Designing a small binder for a PIN domain protein

This site on a PIN domain protein from Terriglobia poses a mixed chemical problem. Greasy side chains need covering, nearby positive and negative charges need suitable partners, and exposed backbone offers hydrogen bonds only to groups that approach at the proper angle.

The target sequence: MVTYIDTNTVIFLHGGRLDRISTKAQGQIDTSDLAISPMVLLEIQMLYEKGKIKYDANRILSDLNQQIGLSVCQISMTSVVNSALAMSWTRDPGDRLITANAHANNESPLITSDRNIQDHYQNTIW

The starting binder, 81 residues long: RLTLMELRSNFLAAALAGPSGKDFSNYSGEEKVEALKNRKGSELNEDLQQPDYDDDDEGMTFQEQLLKQAEMLAEMERRQQ

Backbone model:
């Protein structure tokens, strides 16, 4: 079973901040294959460019792929956007595409602490 | 692949190594707690410290963050016995 994880959780995993990840989310991470939307990589890169984190997207992905098998979802952008078209509960393109990616993958679990996503996507884990 | 317990243990060992390069890979969570209590912040690998990305832990030093992680590791290890 593949579980999708959001940008914040990727950063906490890489930065050794497991205290910022809920016990439930940690359990899911240890029992699932892990993937991210390509949009998560873009968000990481923009945070790096703003000076908010120390490592860029390629470094974080390479490290977590090697350490815990994190992969990037390969489904078409058209499929993801088709799922996103109905998600009018958010205007944040990042949140929308990240949620839609999980939805387009057979409504896969999404690990997120974002309450708006939790309120509108049935299969969130936190 | 690593479990999160192993990931946490490896991160702590890398942070404890610091400029000295001492190998903490084989220390238990309890031994890592003790090592962290006995070190100054300048002896840690500060390159591993992330900025306070979302501002939720304002005021904690890197050493304090690492102690929190090491105590969590020690607790998990005790539960598995």
């Amino acid at each position: 079973m593949v579980t999708y994880i959001d940008t914040n959780t990727v950063i906490f995993l890489h930065g050794g901040r497991l205290d910022r990840i809920s016990t439930k989310a940690q359990g899911q991470i240890d029992t699932s294959d892990l993937a991210i939307s390509p949009m998560v990589l873009l968000e990481i890169q923009m945070l790096y460019e703003k000076g908010k984190i120390k490592y860029d997207a390629n470094r974080i992905l390479s490290d977590l792929n090697q350490q815990i098998g994190l992969s990037v979802c390969q489904i078409s952008m058209t499929s993801v956007v088709n799922s996103a078209l109905a998600m009018s509960w958010t205007r944040d393109p990042g949140d929308r595409l990240i949620t839609a990616n999980a939805h387009a993958n057979n409504e896969s679990p999404l690990i997120t602490s974002d309450r708006n996503i939790q309120d509108h996507y049935q299969n969130t884990i936190w | 692949r690593l479990t999160l317990m192993e990931l946490r243990s490896n991160f702590l060992a890398a942070a404890l190594a610091g400029p000295s390069g001492k190998d903490f890979s084989n220390y238990s969570g309890e031994e890592k707690v003790e090592a962290l209590k006995n070190r100054k912040g300048s002896e840690l690998n500060e390159d591993l410290q992330q900025p306070d990305y979302d501002d939720d832990d304002e005021g904690m030093t890197f050493q304090e963050q690492l102690l929190k992680q090491a105590e969590m590791l020690a607790e998990m290890e005790r539960r598995q016995q």

The binder's first residues and helix 1 lie along target L18, I29 and Q67. A long loop follows target I53, K54 and Y55 and reaches R20, while helix 3 faces target D19. Every structure and binding outcome here is computed, not measured. Each mutant is made from, and compared with, the best design so far, called the template. Edits always refer to binder residues.

1. How does L7->Q + Q69->R rate: helpful, harmful or neutral? Prediction: very harmful. In the template, binder L7 rests against target Q67, and binder Q69 hydrogen-bonds to target D19. The mutant has no reliable placement on the target. Arginine might seem a natural partner for aspartate, but its effect cannot be separated from that of making position 7 polar.

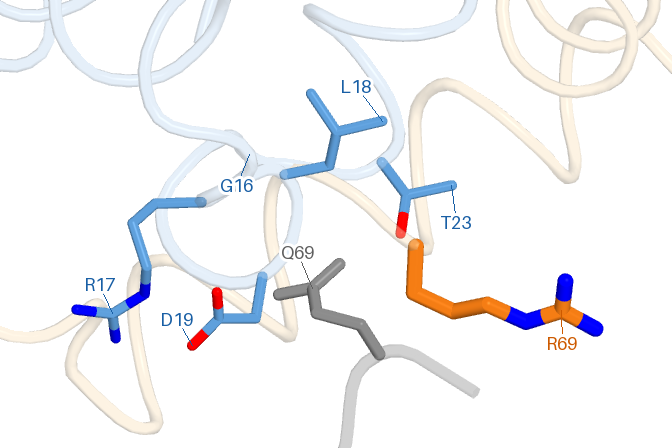
Q69->R overlaid on the template's pose near target R17, L18 and D19, with the old side chain gray, the new one orange and target residues blue. These views use one predicted model apiece and draw its polar contacts as dashes; a bond that most other predictions lack is treated as absent in the text.

2. If you try L7->I + Q49->A, what do you expect for binding? Prediction: a decline. Binder I7 leans on target I68 instead of Q67. Binder L2 also loses its packing against Q67, although binder L4 picks up target L18. Binder A49 keeps the backbone hydrogen bond to target K54, so the reshuffling around the differently branched isoleucine is the likelier cause.

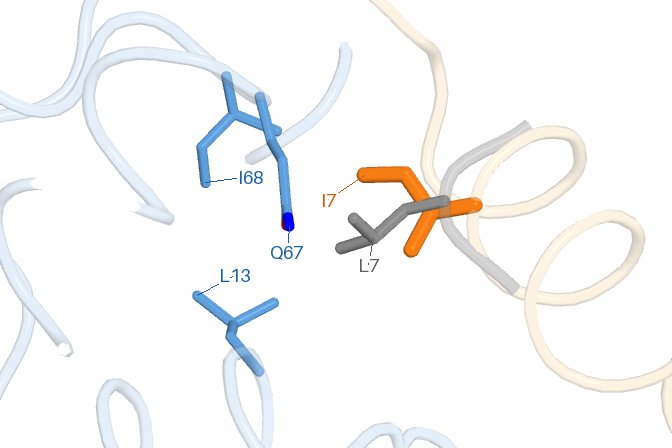
L7->I beside target L13, Q67 and I68.

3. Can L7->H + Q50->W out-bind the template? Prediction: no, it falls far short. The edits replace the binder leucine lying against target Q67 and the glutamine that hydrogen-bonds to the backbone of target K54. No convincing complex emerges. Both newcomers are rigid rings, and either could be awkward in space previously filled by a flexible side chain.

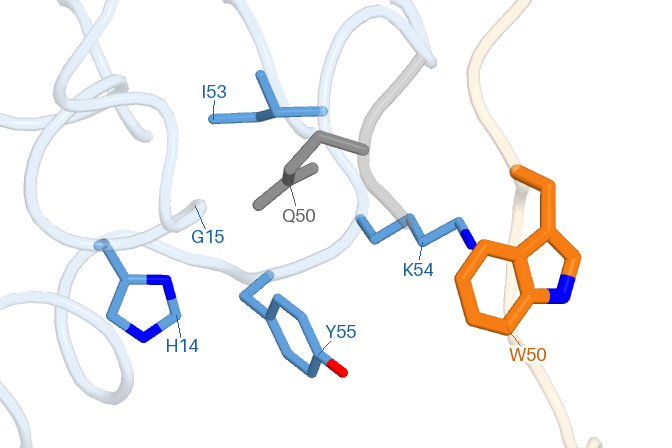
Q50->W overlaid on the template's pose near target H14, G15, K54 and Y55.

4. Does L2->E + Q65->W help, hurt or make no difference? Prediction: it hurts badly. Binder L2 packs against target Q67 and pairs with it backbone to backbone, while binder Q65 only grazes target R17. The mutant's position is too uncertain to read contacts from. Glutamate could keep the backbone bond in principle, but it puts a charge where leucine offers a greasy surface. The bulky tryptophan may also contribute.

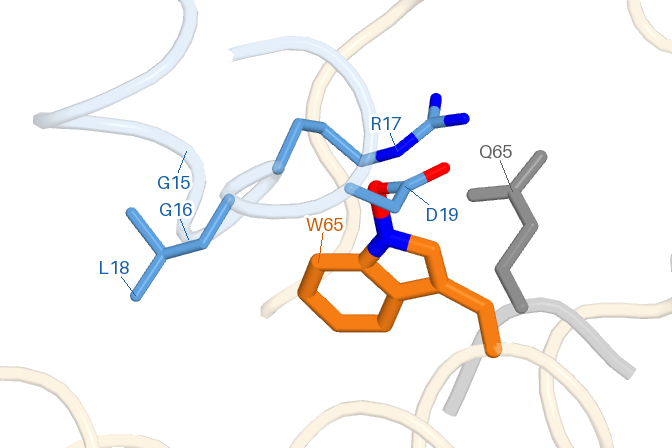
Q65->W near target G16, R17, L18 and D19.

5. What would you anticipate from L7->A + Y53->R? Prediction: a steep decline. Binder Y53 sets its ring among target I11, F12, L47 and I53 and hydrogen-bonds to target N8. Arginine brings a charge into that largely hydrophobic nook, while alanine shortens the side chain meeting target Q67. Either could explain why the binder no longer settles into a dependable pose.

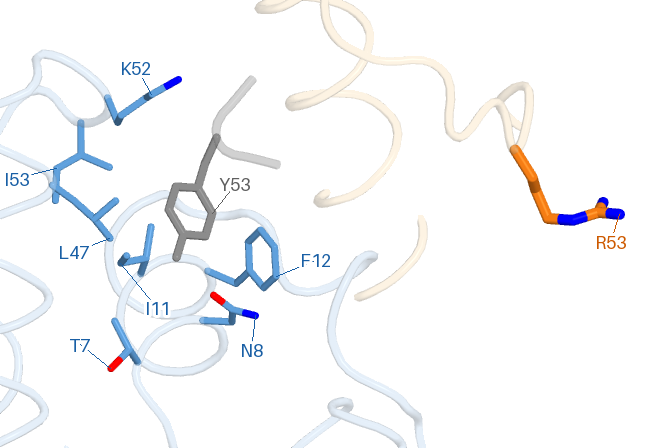
Y53->R overlaid on the template's pose among target N8, I11, F12, L47 and I53.

6. Can L4->A + K68->R beat the template? Prediction: no, it trails by a wide margin. Binder L4 nestles among target L13, Q26, I29 and D30, and binder K68 forms a salt bridge with target D19. The mutant yields no trustworthy arrangement. Since arginine preserves the positive charge, the hollow left by alanine is the more plausible culprit, though neither edit is tested alone.

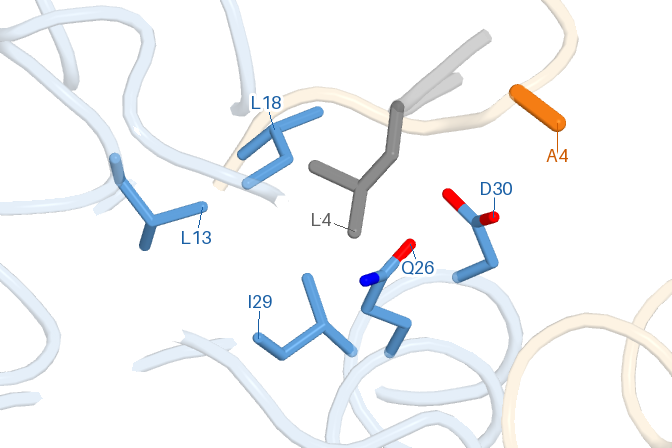
L4->A overlaid on the template's pose near target L13, Q26, I29 and D30.

7. Is D56->E + Q80->A helpful, harmful or neutral? Prediction: helpful. Like the aspartate before it, binder E56 packs against target R20 and forms a salt bridge with it, and binder Q65 now settles against target R17. Position 80 has no lasting target contact in either form. Glutamate's extra reach may ease the fit, or alanine may steady helix 3. Both edits are carried forward in the new template.

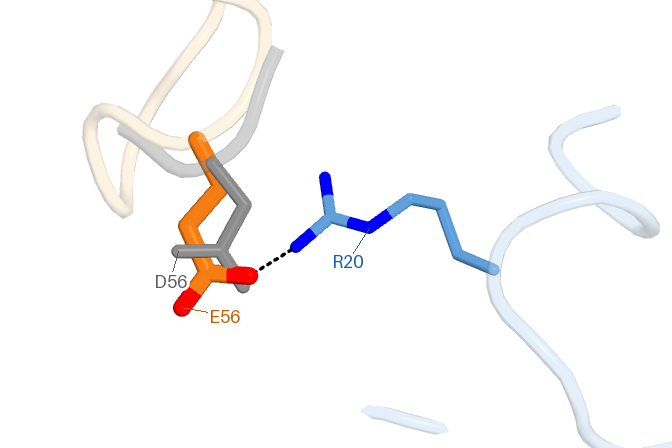
D56->E beside target R20.

8. What should R1->Y + P51->Q do to binding? Prediction: weaken it sharply. Binder R1 hydrogen-bonds to the backbone of target I29, S32 and I68, and binder P51 lies against target K52, I53 and K54. Tyrosine cannot reproduce arginine's spread of hydrogen-bond donors, and glutamine gives up proline's hold on the loop's shape. The modelled complex is too uncertain to show which matters more.

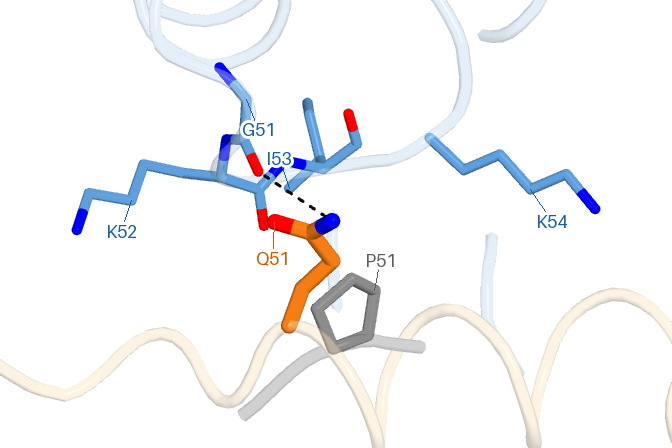
P51->Q near target K52, I53 and K54.

9. Does R8->G + D54->T outperform the template? Prediction: no, it falls far behind. The edits remove binder R8's packing against target L18 and the charge with which binder D54 pairs with target R20. No credible pose remains. Glycine also tends to loosen helices, so the damage could involve helix 1 itself as well as the missing contacts.

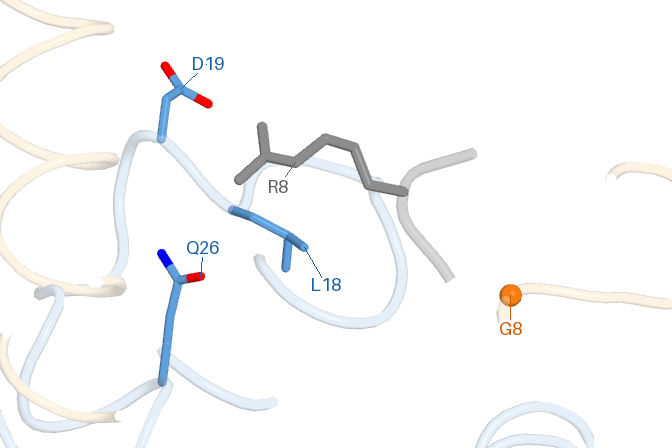
R8->G overlaid on the template's pose near target L18, D19 and Q26.

10. How would you rate R8->L + E56->D? Prediction: it hurts a great deal. Leucine looks like a reasonable partner for target L18, yet this mutant finds no well-defined position. Aspartate at binder position 56 already pairs with target R20 in the starting design, so suspicion falls mainly on losing binder R8. Its length or charge may matter beyond simple greasy contact.

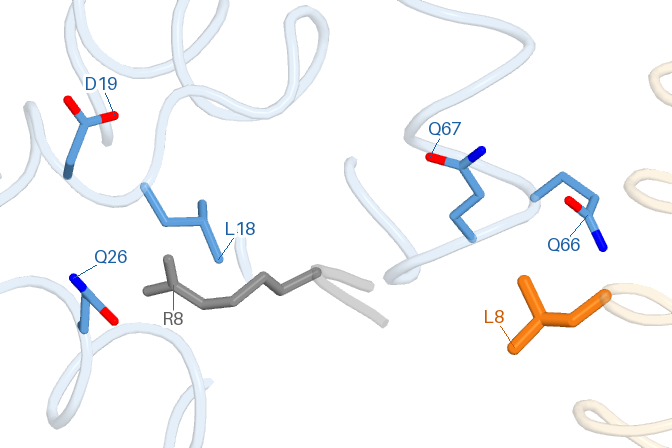
R8->L overlaid on the template's pose near target L18, Q26 and Q67.

11. If you make R8->P + Q50->L, what outcome do you expect? Prediction: a large drop. In this template, binder R8 covers target L18, and binder Q50 hydrogen-bonds to the backbone of target I11. Leucine's side chain cannot form that bond, and proline inside helix 1 risks a kink. Both are plausible reasons why the mutant cannot be placed with any assurance.

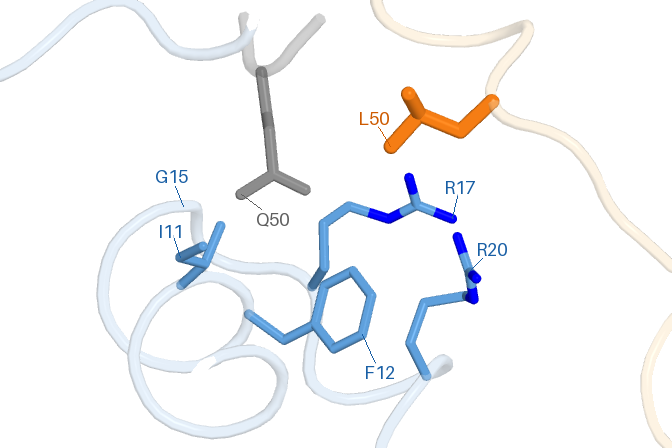
Q50->L overlaid on the template's pose near target I11, F12 and G15.

12. Can E46->K + P51->D bind better than the template? Prediction: no, it falls short. Binder K46 retains the backbone hydrogen bond to target K54, but binder D51 packs only on K54, giving up proline's contact with target K52 and I53. Binder D57 also loses its salt bridge with target R20, and new packing elsewhere apparently does not compensate. Losing proline's rigidity, or putting a positive charge near target K54, may unsettle the loop.

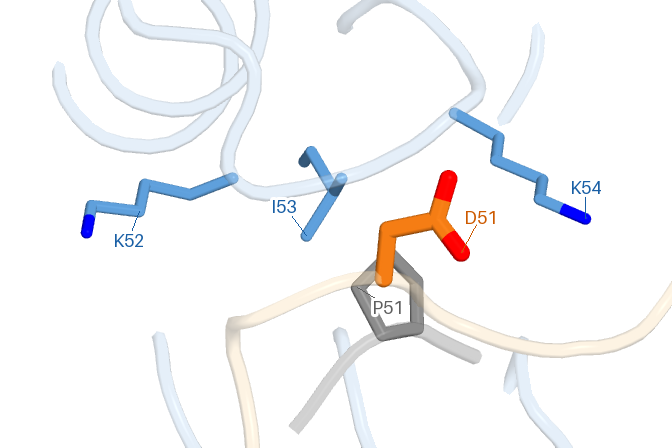
P51->D beside target K52, I53 and K54.

13. Does Q50->H + Y53->V help, hurt or change nothing? Prediction: it hurts. Binder H50 trades the bond to target I11 for one to H14, and packs against target G15 and Y55. Binder V53 still touches target I11 and F12, but loses the hydrogen bond to N8 and the packing on K52 and I53. Valine seems too small to stand in for tyrosine, although histidine's share is unknown.

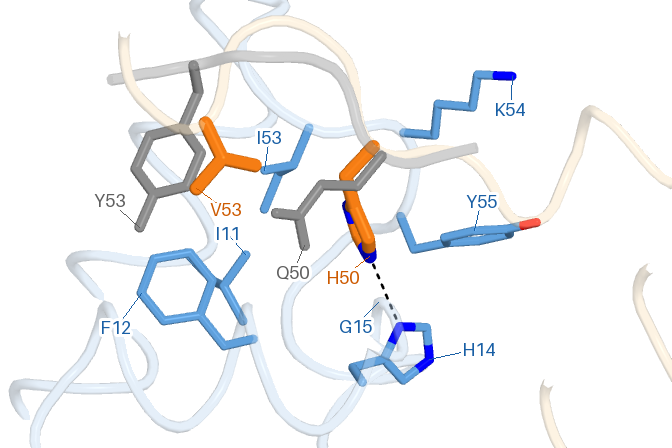
Q50->H + Y53->V among target I11, F12, H14, G15, I53 and Y55.

14. What do you expect for binding with Q65->I + M72->A? Prediction: an improvement. Binder I65 packs against target R17, as the glutamine does, while binder A72 gives up methionine's contact with target D19. Isoleucine may better suit the hydrocarbon stem of arginine, and methionine may add little beside a charged aspartate. The contacts alone do not explain the gain. Both edits join the template.

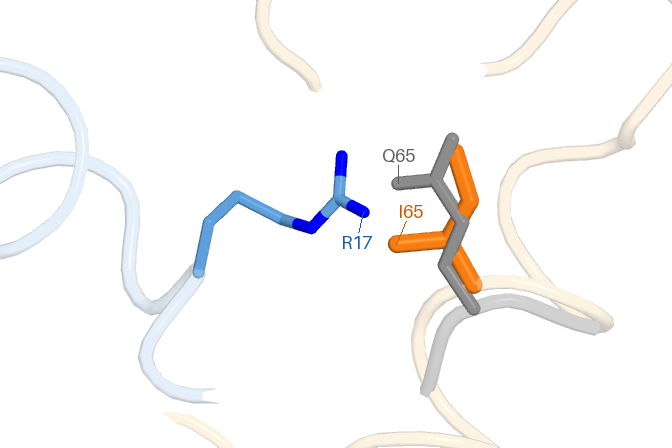
Q65->I beside target R17.

15. Can D47->E + D52->N out-bind the template? Prediction: no, it comes in lower. Binder E47 keeps the backbone hydrogen bond to target Y55 and adds one to target K54, while position 52 stays clear of the target. Binder E56 regains a salt bridge with target R20 that the current template lacks, and binder Y53 shifts its packing from target K52 to N8. These mostly favorable-looking changes leave the decline unexplained.

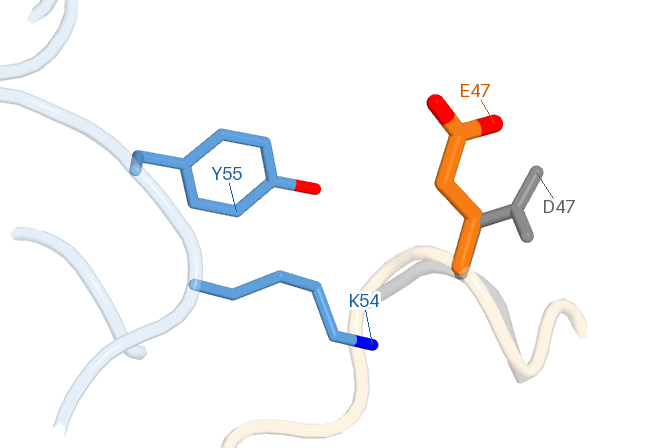
D47->E beside target K54 and Y55.

16. Where does R8->Q + G41->P land: helpful, harmful or neutral? Prediction: strongly harmful. Glutamine is shorter than the binder arginine that lies on target L18, and it has no charge. Binder G41 makes no consistent target contact, but proline would restrict the shapes its loop can take. With no reliable pose to inspect, either edit could be responsible.

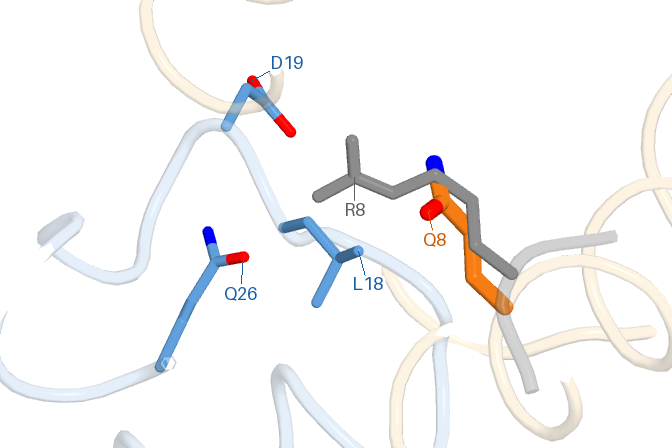
R8->Q near target L18, D19 and Q26.

17. What would R8->Q + E46->P do to binding? Prediction: reduce it greatly. The binder again has no secure placement. Along with R8's contact with target L18, the edits put at risk binder E46's backbone hydrogen bond to target K54, since proline has no backbone NH and little flexibility. Every mutant that replaces R8 fares far worse, which implicates the arginine, although each also carries another edit.

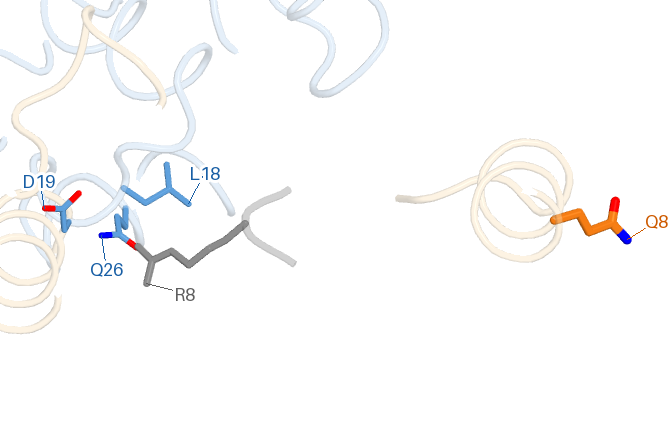
R8->Q overlaid on the template's pose near target L18, D19 and Q26.

The best design overall is mutant 14, carrying D56->E + Q65->I + M72->A + Q80->A. It is predicted to bind far better than the starting design, with a confidently modelled interface.

Its sequence: RLTLMELRSNFLAAALAGPSGKDFSNYSGEEKVEALKNRKGSELNEDLQQPDYDDEDEGMTFQEILLKQAEALAEMERRAQ

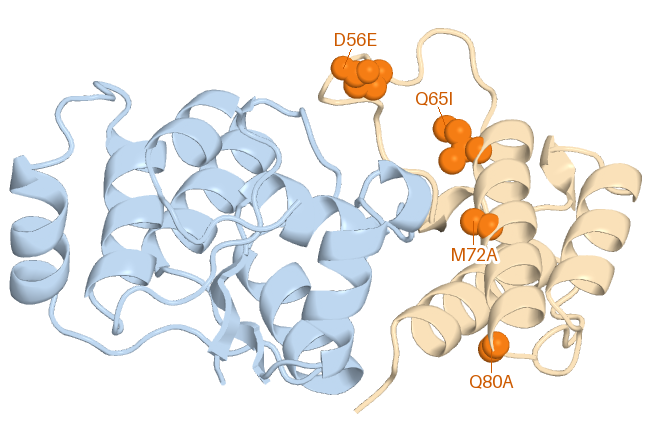
The final complex, with the target pale blue, the binder pale orange and the side chains that differ from the start as orange spheres.

So what does this target want? Because the edits come in pairs, preferences at single positions are inferences. At the front of the binder, the predictions favor keeping R1 to hydrogen-bond with target backbone, leucines at 2 and 7 against target Q67, and L4 among target L18, Q26 and I29. Binder R8 appears to need its long, charged side chain over target L18. Binder F11 covers target G15 and G16, but is never varied.

In the loop, the predictions favor preserving the backbone bonds to target K54 and Y55, with Q50 as a polar partner and a rigid P51 against target K52, I53 and K54. Position 53 seems to need a large ring that can cover target I11 and F12 while hydrogen-bonding to N8. Acidic binder residues D54, E56 and D57 complement the patch formed by target R17 and R20.

On helix 3, the favored combination is a hydrophobic I65 against target R17, K68 and Q69 meeting target D19, and small alanines at 72 and 80. The predictions argue against replacing binder R8, shrinking or adding polarity to the leucines, putting a charge or a small side chain at 53, and moving prolines into or out of the binding segments.